# Side Chains at the Interface: A Minibinder for an RsiG-like Protein

The target is an RsiG-like domain-containing protein from an Acidimicrobiaceae bacterium.

Target sequence: MASLREEVAEVLSPSFIDDIGSISVEELRRRRDQAIHIESVVSYTRRLVQAMIDIAEASNATSDSSELIGELSEILSDGNPHSSAGRLVEVEISEEASLQADQFLQDSLAGPPSKSDRLAETEREISEMRQQLHSVLDLLSSELVEQYKNGRASVEGLLEDVRKG

Starting binder, the first parent sequence: MSEEERIRREALKYYVQVQDSDDKRLRAKVLRIVIIILELIKKDDPESRRIARELLALLRRIVRRHRRR

Folding the sequences together gives this model.
Amino acid sequence: MASLREEVAEVLSPSFIDDIGSISVEELRRRRDQAIHIESVVSYTRRLVQAMIDIAEASNATSDSSELIGELSEILSDGNPHSSAGRLVEVEISEEASLQADQFLQDSLAGPPSKSDRLAETEREISEMRQQLHSVLDLLSSELVEQYKNGRASVEGLLEDVRKG
Amino acid sequence: MSEEERIRREALKYYVQVQDSDDKRLRAKVLRIVIIILELIKKDDPESRRIARELLALLRRIVRRHRRR
Repeated sequence: MASLREEVAEVLSPSFIDDIGSISVEELRRRRDQAIHIESVVSYTRRLVQAMIDIAEASNATSDSSELIGELSEILSDGNPHSSAGRLVEVEISEEASLQADQFLQDSLAGPPSKSDRLAETEREISEMRQQLHSVLDLLSSELVEQYKNGRASVEGLLEDVRKG
Repeated sequence: MSEEERIRREALKYYVQVQDSDDKRLRAKVLRIVIIILELIKKDDPESRRIARELLALLRRIVRRHRRR
């Protein structure tokens, strides 16, 4: 299984986009689907690292056993008050993609600098990757739209591409 | 993969689902439960792991109930 870094590097390489005006619509869609998939894994990984930062910021004083017991008691006694509907992000990620994200984080967070510094650096890195992937996706999507306008792609094909994202 | 890693991964997956929710009470509750689970699995004893698994089941119920709304 290729690492997430390797798959991101492939999609971000200049050769991934330098011929998009001359390739078939079918190949253009394949590249967009590939980039969509990689962006989804990167976005999930970004959310994981942000969760780790939230946890680090919140957990500074709670490793004492008596404090953990107190927190657990409070949580259980809170009942389960029903709040109005909140907006949940449904995350559909395959087991393979989840393992890729985990491996990326294991590799990025290993080492002697403080974990806080590694988390911050990792968050910046994955956020930059995500931004770069969005730029590639915008370019591929724009080219697909141009193919529709020039009569090289069917309306049904355009609708399918829009549904994928 | 160890049971501890599996519990960690699953707890984080539940938090990610509520991380951007407008419901601040839900986010705080889920975050607190996740923190407790992570501290329990660090202790590396069977009783702590049992409690962590029970809390993970509670997380699943909370997140699934909120999703249905």

Every structure, gain, loss and null result below is a computed estimate, not a laboratory measurement.

## 1. Lys29 to Arg and Ile33 to Tyr

Both positions are on the binder's helix 2. Lys29 lies against the target's Ile75 and hydrogen-bonds to the backbone of Gly79, while Ile33 also rests on Ile75. Can you tell whether this pair of substitutions improves or worsens binding to the target?

It worsens it, by prediction, so the parent sequence stays. Arg29 has no lasting contact with the target, and Tyr33 remains against Ile75. The binder's Arg32, unchanged, loses its own contact there. Tyrosine's polar hydroxyl may suit oily Ile75 less well than isoleucine does, but the two substitutions can't be separated.

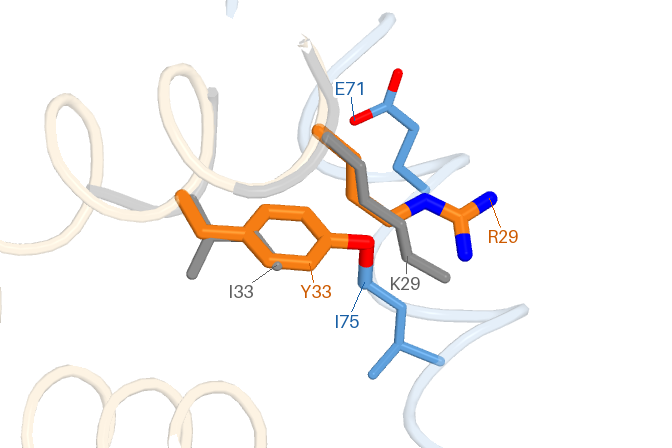
Lys29 to Arg and Ile33 to Tyr, with the old side chains in gray, the new ones in orange and the target's Glu71 and Ile75 in blue; the old binder is laid onto the new pose. Each close-up shows one of several predicted models, with close polar atoms joined by dashes; a bond that most other predictions lack is treated as absent in the text.

## 2. Gln19 to Arg and Ser21 to Asn

Gln19, on helix 1, hydrogen-bonds to the backbone of the target's Arg47. Ser21, in the loop that follows, only grazes Gly86 and Leu88. Before this variant goes on an order sheet: does it hurt binding to the target?

No, it is predicted to help, and it becomes the parent sequence. Arg19 settles against Gln50 and forms a salt bridge with Asp54. Asn21 hydrogen-bonds to Ser84 and to the backbone of Arg87, and touches Leu88. A likely contributor is the positive arginine meeting the negative Asp54, though Asn21 arrives in the same step.

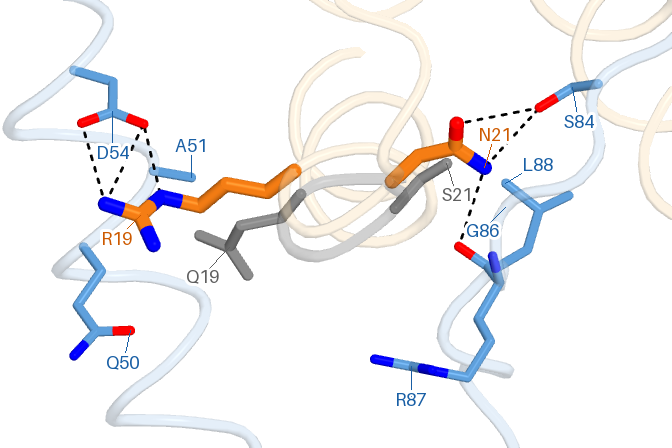
Gln19 to Arg and Ser21 to Asn, with the target's Gln50, Ala51, Asp54, Ser84, Gly86, Arg87 and Leu88.

## 3. Asp23 to Lys, Arg65 to Glu and Arg67 to Asp

All three residues make light contact: Asp23, in the loop, with the target's Ser84; Arg65 and Arg67, on helix 3, with Pro81 and Leu88 respectively. Would the triple substitution make the binder better?

Probably not; it is predicted to be worse, and the parent sequence stays. None of the new residues holds a lasting contact. Elsewhere on the binder, Val34 loses Ile55 and His66 loses Leu88, while Val16 gains a hydrogen bond from its backbone to Arg47. Reversing three charges at once may unsettle this side of the interface, but the variant can't say which reversal matters.

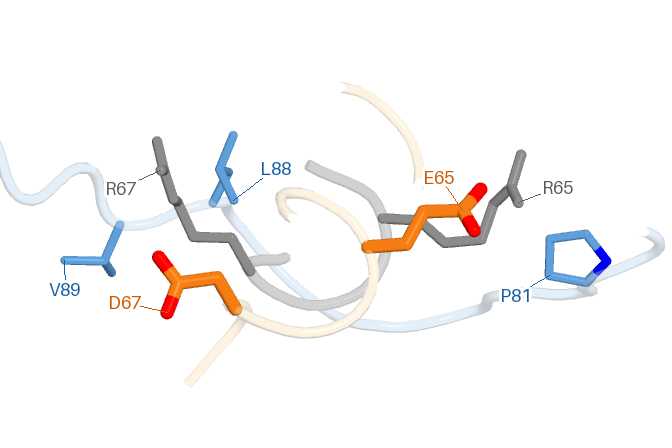
Arg67 to Asp and Arg65 to Glu, with the target's Pro81, Leu88 and Val89.

## 4. Asp22 to Glu and Leu26 to Pro

Neither the loop's Asp22 nor helix 2's Leu26 has a lasting contact with the target. Judge the variant: does binding to the target drop?

Yes, the prediction is a drop, and the substitutions are not kept. Both new residues are also without lasting contacts, yet the whole pose shifts. Binder residue Tyr14 gains Val89, but Gln17 loses its backbone pairing with Val89 and its contact with Val91, and Val18 loses Leu88. Proline restricts the backbone, so it may be what displaces the binder; Asp22 to Glu is a milder change.

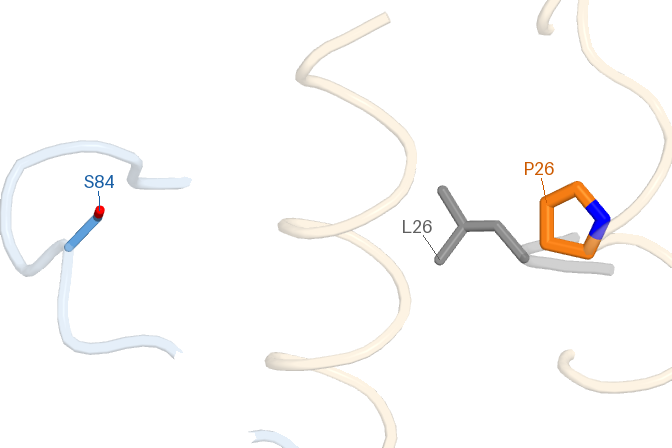
Leu26 to Pro, with the target's Ser84.

## 5. Lys29 to Arg and Arg32 to Met

On helix 2, Lys29 lies against the target's Ile75. Arg32 hydrogen-bonds to Thr62 and forms a salt bridge with Glu71. Is this pair bad news for binding?

Yes, binding is predicted to suffer, and the parent sequence is unchanged. Arg29 keeps its place against Ile75, and Met32 now touches Ile75 too. The binder's Glu39 loses contact with Leu68. Methionine carries no charge to pair with Glu71, which may be the main cost.

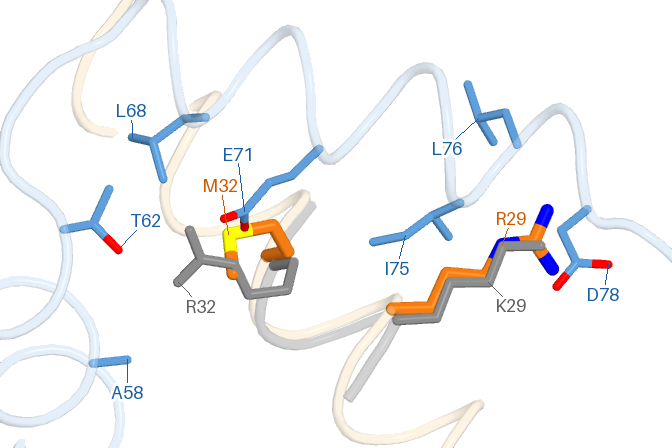
Arg32 to Met and Lys29 to Arg, with the target's Ala58, Thr62, Leu68, Glu71, Ile75, Leu76 and Asp78.

## 6. Val34 to Ile and Val63 to Leu

Val34, on helix 2, sits against the target's Ile55. Val63, on helix 3, only grazes Leu88. Would you expect these substitutions to destabilise the binder–target complex?

Yes, the complex is predicted to be less stable, so neither is carried forward. Ile34 still meets Ile55, and Leu63 presses more firmly on Leu88. Meanwhile the binder's Gln17 loses Val91 and Asn21 loses Leu88. The added bulk may be crowding its neighbours, so a new nonpolar contact isn't automatically a gain.

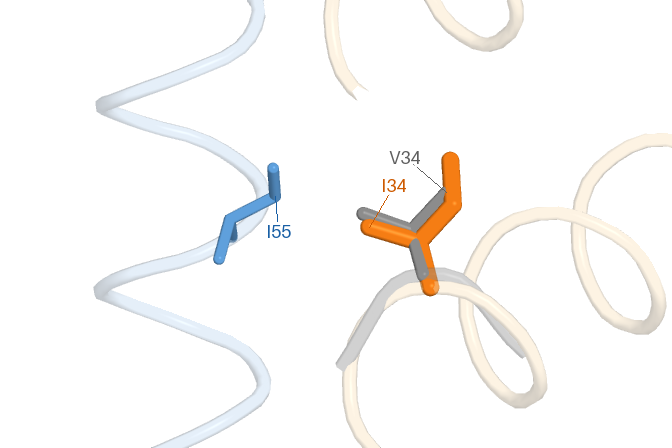
Val34 to Ile, with the target's Ile55.

## 7. Val34 to Ile and Arg67 to Ala

Val34 again starts against the target's Ile55, and helix 3's Arg67 lightly touches Leu88. Can you tell whether this variant improves or worsens binding to the target?

It is predicted to worsen it, and the parent sequence stays. Ile34 keeps Ile55, while Ala67 makes only faint contact with Leu88 and Glu90. Binder residues Gln17 and Leu38 lose Val91 and Ile55. Removing a positive charge close to the acidic Glu90 may contribute. Val34 to Ile has now appeared in two weaker variants, but never alone.

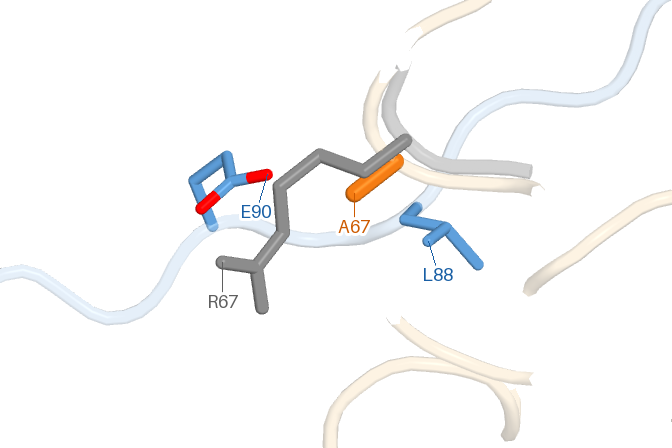
Arg67 to Ala, with the target's Leu88 and Glu90.

## 8. Asp20 to Phe and His66 to Phe

Asp20, in the loop, forms a salt bridge with the target's Arg47. His66, on helix 3, rests against Leu88. Before this variant is ordered: does it hurt binding to the target?

Yes, the prediction is weaker binding, and both substitutions are dropped. Phe20 merely brushes Gln50. Phe66 holds Leu88 and adds Ser84, while the binder's Asn21 loses Leu88. A large, oily ring is probably a poor match for the polar surroundings of position 20.

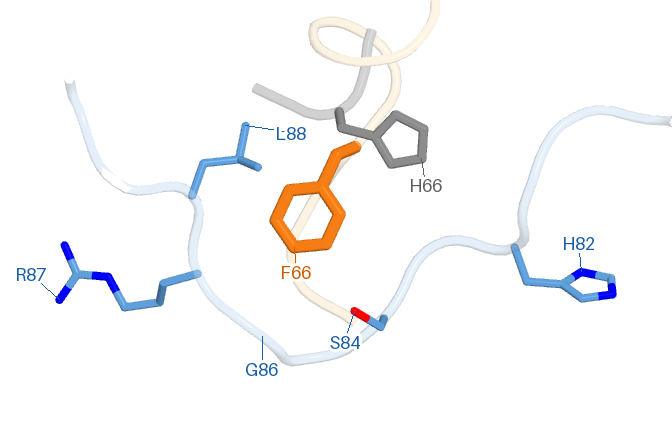
His66 to Phe, with the target's His82, Ser84, Gly86, Arg87 and Leu88.

## 9. Arg9 to Phe and Asp20 to Tyr

Each residue forms a salt bridge with the target: helix 1's Arg9 with Asp102, which it also lies against, and the loop's Asp20 with Arg47. Would this variant make the binder better?

Probably not; it is predicted to be far worse, and the parent sequence stays. The model settles on no trustworthy placement, so there are no new contacts to interpret. Phenylalanine can't pair with the charge on Asp102, which may be part of the problem, but the second substitution is large as well.

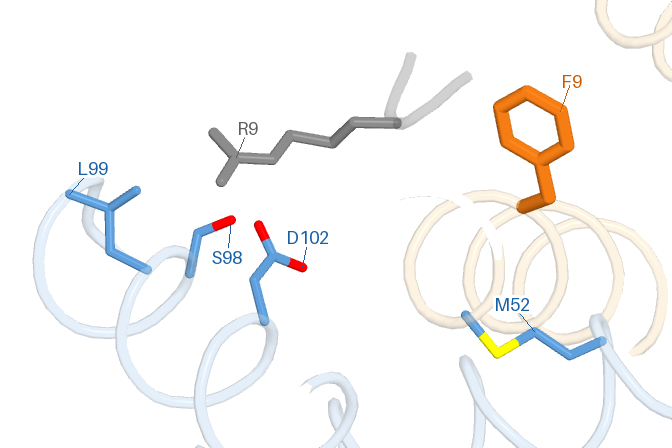
Arg9 to Phe, with the target's Met52, Ser98, Leu99 and Asp102; the variant is laid onto the earlier design's pose.

## 10. Lys13 to Leu, Lys29 to Gln and Arg69 to Gln

Helix 1's Lys13 hydrogen-bonds to the target's Ser98, and helix 2's Lys29 lies against Ile75. Arg69, at the chain's end, has no lasting contact. Judge the variant: does binding to the target drop?

No, it is predicted to climb, and all three substitutions enter the parent sequence. Leu13 now sits against Tyr44, Gln29 against Pro81, and Gln69 skims Ser83 and Ser84. The binder's Gln17 loses Val91 and Asn21 loses Leu88. Nonpolar leucine beside an aromatic ring is a plausible source of the gain, though the three can't be credited separately.

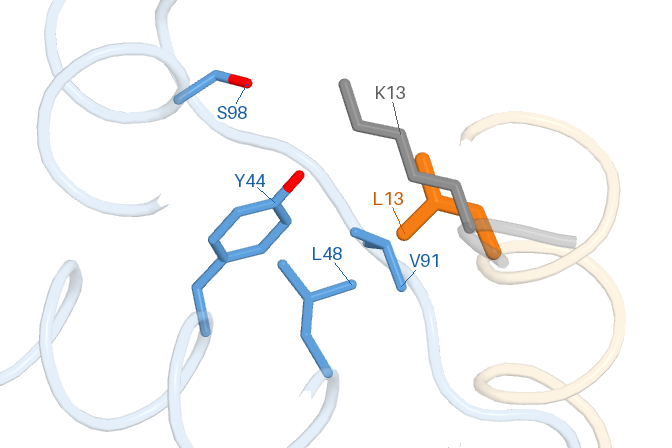
Lys13 to Leu, with the target's Tyr44, Leu48, Val91 and Ser98.

## 11. Arg19 to Glu, Arg25 to Tyr and Ile62 to Ala

Arg19 lies against the target's Gln50 and bridges to Asp54. Arg25, on helix 2, has no lasting contact, and Ile62, on helix 3, rests on Pro81. Is this triple bad news for binding?

Yes, binding is predicted to suffer badly, and the parent sequence stays. Again, no placement is reliable enough to read contacts from. Glutamate at 19 would put a negative charge where Asp54 already supplies one, so repulsion is a reasonable suspect among the three changes.

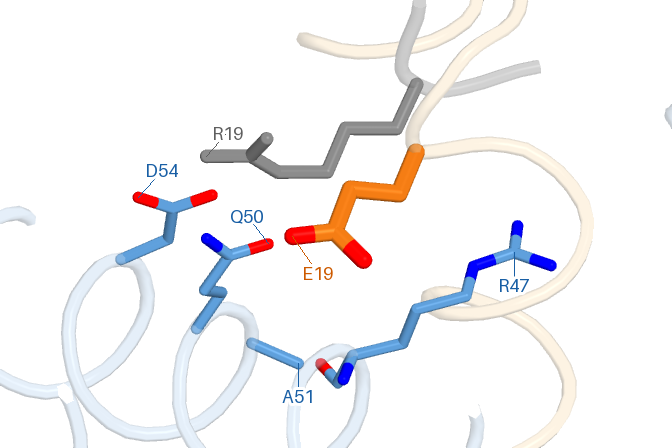
Arg19 to Glu, with the target's Arg47, Gln50, Ala51 and Asp54.

## 12. Arg19 to Gln and Asn21 to Ser

This variant restores the starting residues at both positions. Arg19 holds Gln50 and Asp54 on the target; Asn21 lies against Gly86 and hydrogen-bonds to the backbone of Gly86 and Arg87. Would you expect the substitutions to destabilise the complex?

Yes, a large loss of stability is predicted, and the parent sequence stays. Gln19 has only weak contacts with Arg47, Gln50, Ala51 and Asp54, and Ser21 has none that last. New contacts from the binder's Val16 to Arg47 and Ile51 to Leu72 don't compensate. Uncharged glutamine can't form the salt bridge with Asp54, a likely part of the loss.

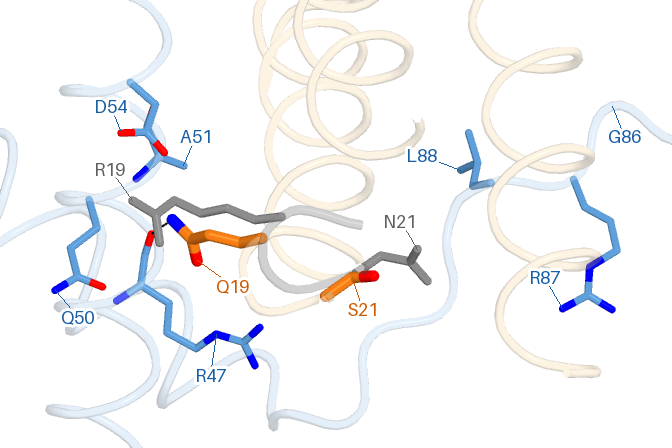
Arg19 to Gln and Asn21 to Ser, with the target's Arg47, Gln50, Ala51, Asp54, Gly86, Arg87 and Leu88.

## 13. Arg19 to Ser and Asn21 to Gln

The same two residues change, starting from the same contacts: Arg19 with the target's Gln50 and Asp54, Asn21 with Gly86 and Arg87. Can you tell whether this version improves or worsens binding?

It is predicted to worsen it greatly, and nothing is carried forward. Neither Ser19 nor Gln21 keeps a lasting contact. The binder's Gln17 loses its backbone pairing with Val89, and Leu38 loses Ile55, although Val16's backbone gains a hydrogen bond to Arg47. Serine is short and uncharged, so it probably can't replace arginine opposite Asp54.

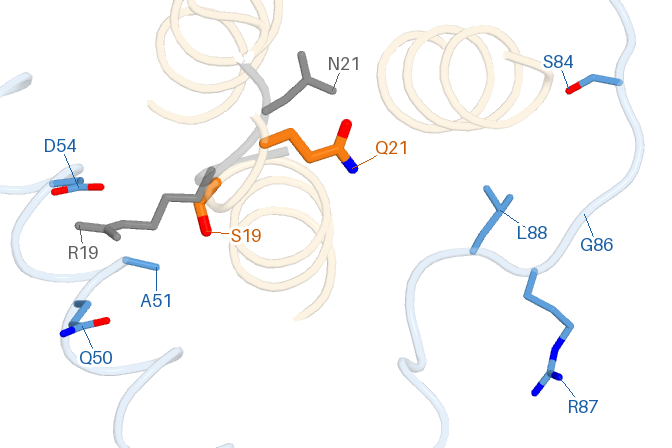
Asn21 to Gln and Arg19 to Ser, with the target's Gln50, Ala51, Asp54, Ser84, Gly86, Arg87 and Leu88.

## 14. Asp23 to Ser and Arg61 to Glu

The loop's Asp23 sits against the target's Ser84, while helix 3's Arg61 has no lasting contact. Before this variant is ordered: does it hurt binding to the target?

Yes, binding is predicted to fall sharply, and the parent sequence stays. Neither new residue holds the target, and the pose shifts. The binder's Asn21 loses its hydrogen bond to the backbone of Arg87, and Ile33 loses Ile75. Losing Asp23's contact may play a part, but the contacts don't fully explain so large a fall.

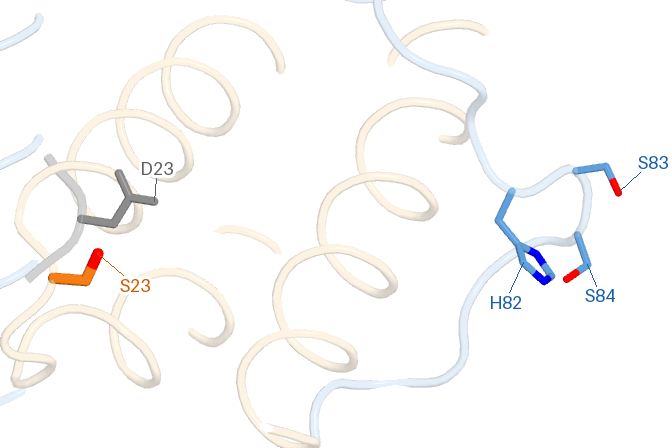
Asp23 to Ser, with the target's His82, Ser83 and Ser84.

## 15. Gln17 to Glu and Asp20 to Asn

Helix 1's Gln17 pairs backbone to backbone with the target's Val89, and the loop's Asp20 bridges to Arg47. Would this variant make the binder better?

Probably, yes: the prediction is an improvement, and both substitutions join the parent sequence. Glu17 lies along Leu88, Val89 and Glu90, while Asn20 has no lasting contact. The binder's Asp23 gains contact and a hydrogen bond with Ser83, and Asn21 exchanges its bond to Arg87's backbone for contact with Leu88. The contacts don't settle why this wins, since a salt bridge disappears and Glu17 comes near another negative charge.

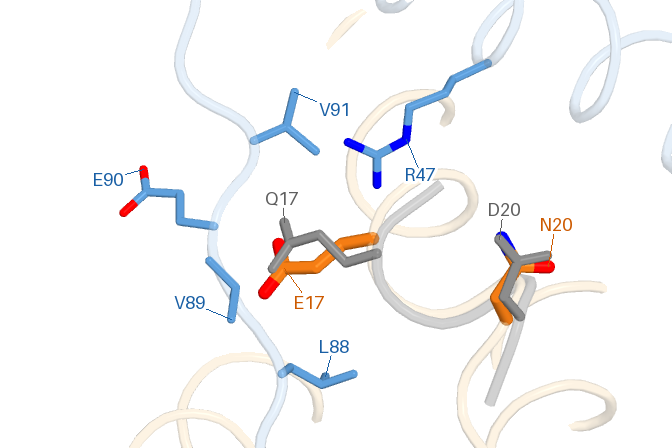
Gln17 to Glu and Asp20 to Asn, with the target's Arg47, Leu88, Val89, Glu90 and Val91.

## 16. Asp23 to Ile and Leu38 to Ile

Asp23 touches and hydrogen-bonds to the target's Ser83, and helix 2's Leu38 lies against Ile55. Judge the variant: does binding to the target drop?

Yes, a steep drop is predicted, and the parent sequence stands. Ile23 moves onto Gly86, Arg87 and Leu88, and Ile38 keeps Ile55. The binder's Arg19 and Asn20 gain contacts with Ala51 and Arg47, but Glu17 loses Leu88. Isoleucine's side chain can't hydrogen-bond to Ser83, which may outweigh its new nonpolar contacts.

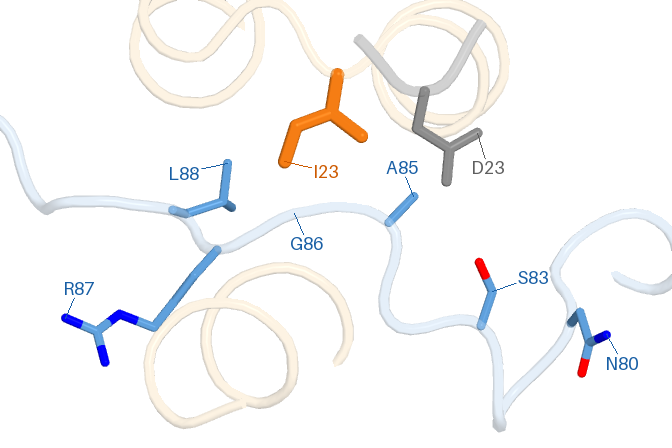
Asp23 to Ile, with the target's Asn80, Ser83, Ala85, Gly86, Arg87 and Leu88.

## The design that remains

The best design overall is the parent sequence left by variant 15, predicted to be far better than the starting binder.

Final sequence: MSEEERIRREALLYYVEVRNNDDKRLRAQVLRIVIIILELIKKDDPESRRIARELLALLRRIVRRHRRQ

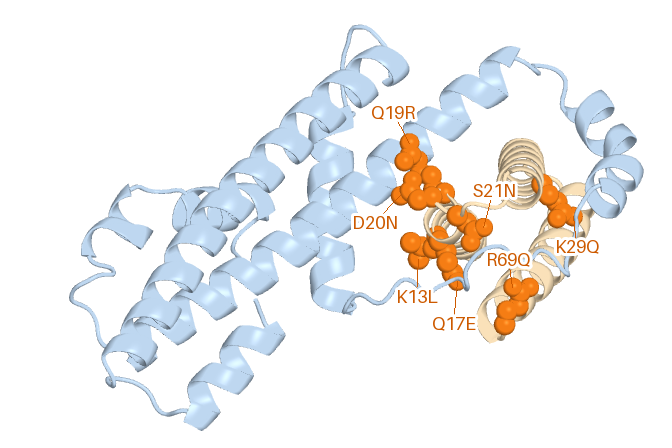
The whole final complex, with the target in pale blue, the binder in pale orange and the side chains that differ from the start as orange spheres.

## What this target wants from a binder

The predictions favor a positive side chain at position 19, facing the target's Asp54. Glutamine, serine and glutamate all do worse there, always alongside other changes. Asparagine at 21 accompanies arginine in the favored designs, but its separate value is untested. Arginine at 9 suits Asp102, and leucine at 13 appears compatible with Tyr44.

In the loop, aspartate at 23 looks worth keeping near Ser83 and Ser84: lysine, serine and isoleucine all appear in weaker variants. Position 20 tolerates asparagine but fares poorly with large aromatic rings. Glutamate at 17 belongs to a favorable pair, for reasons that remain unclear.

Helix 2 needs nonpolar side chains at 31, 33, 34, 36 and 38 to cover Ile55, Leu72 and Ile75, and extra bulk at 34 brings no evident benefit. Arginine at 32 seems preferable to methionine. On helix 3, arginine at 67 suits Glu90, and His66 already covers Leu88.

What to avoid, then, is negative charge facing Asp54, lost charge pairs at the rim, and proline at 26. Most of these substitutions were tested in company, so each lesson is a lead to test singly.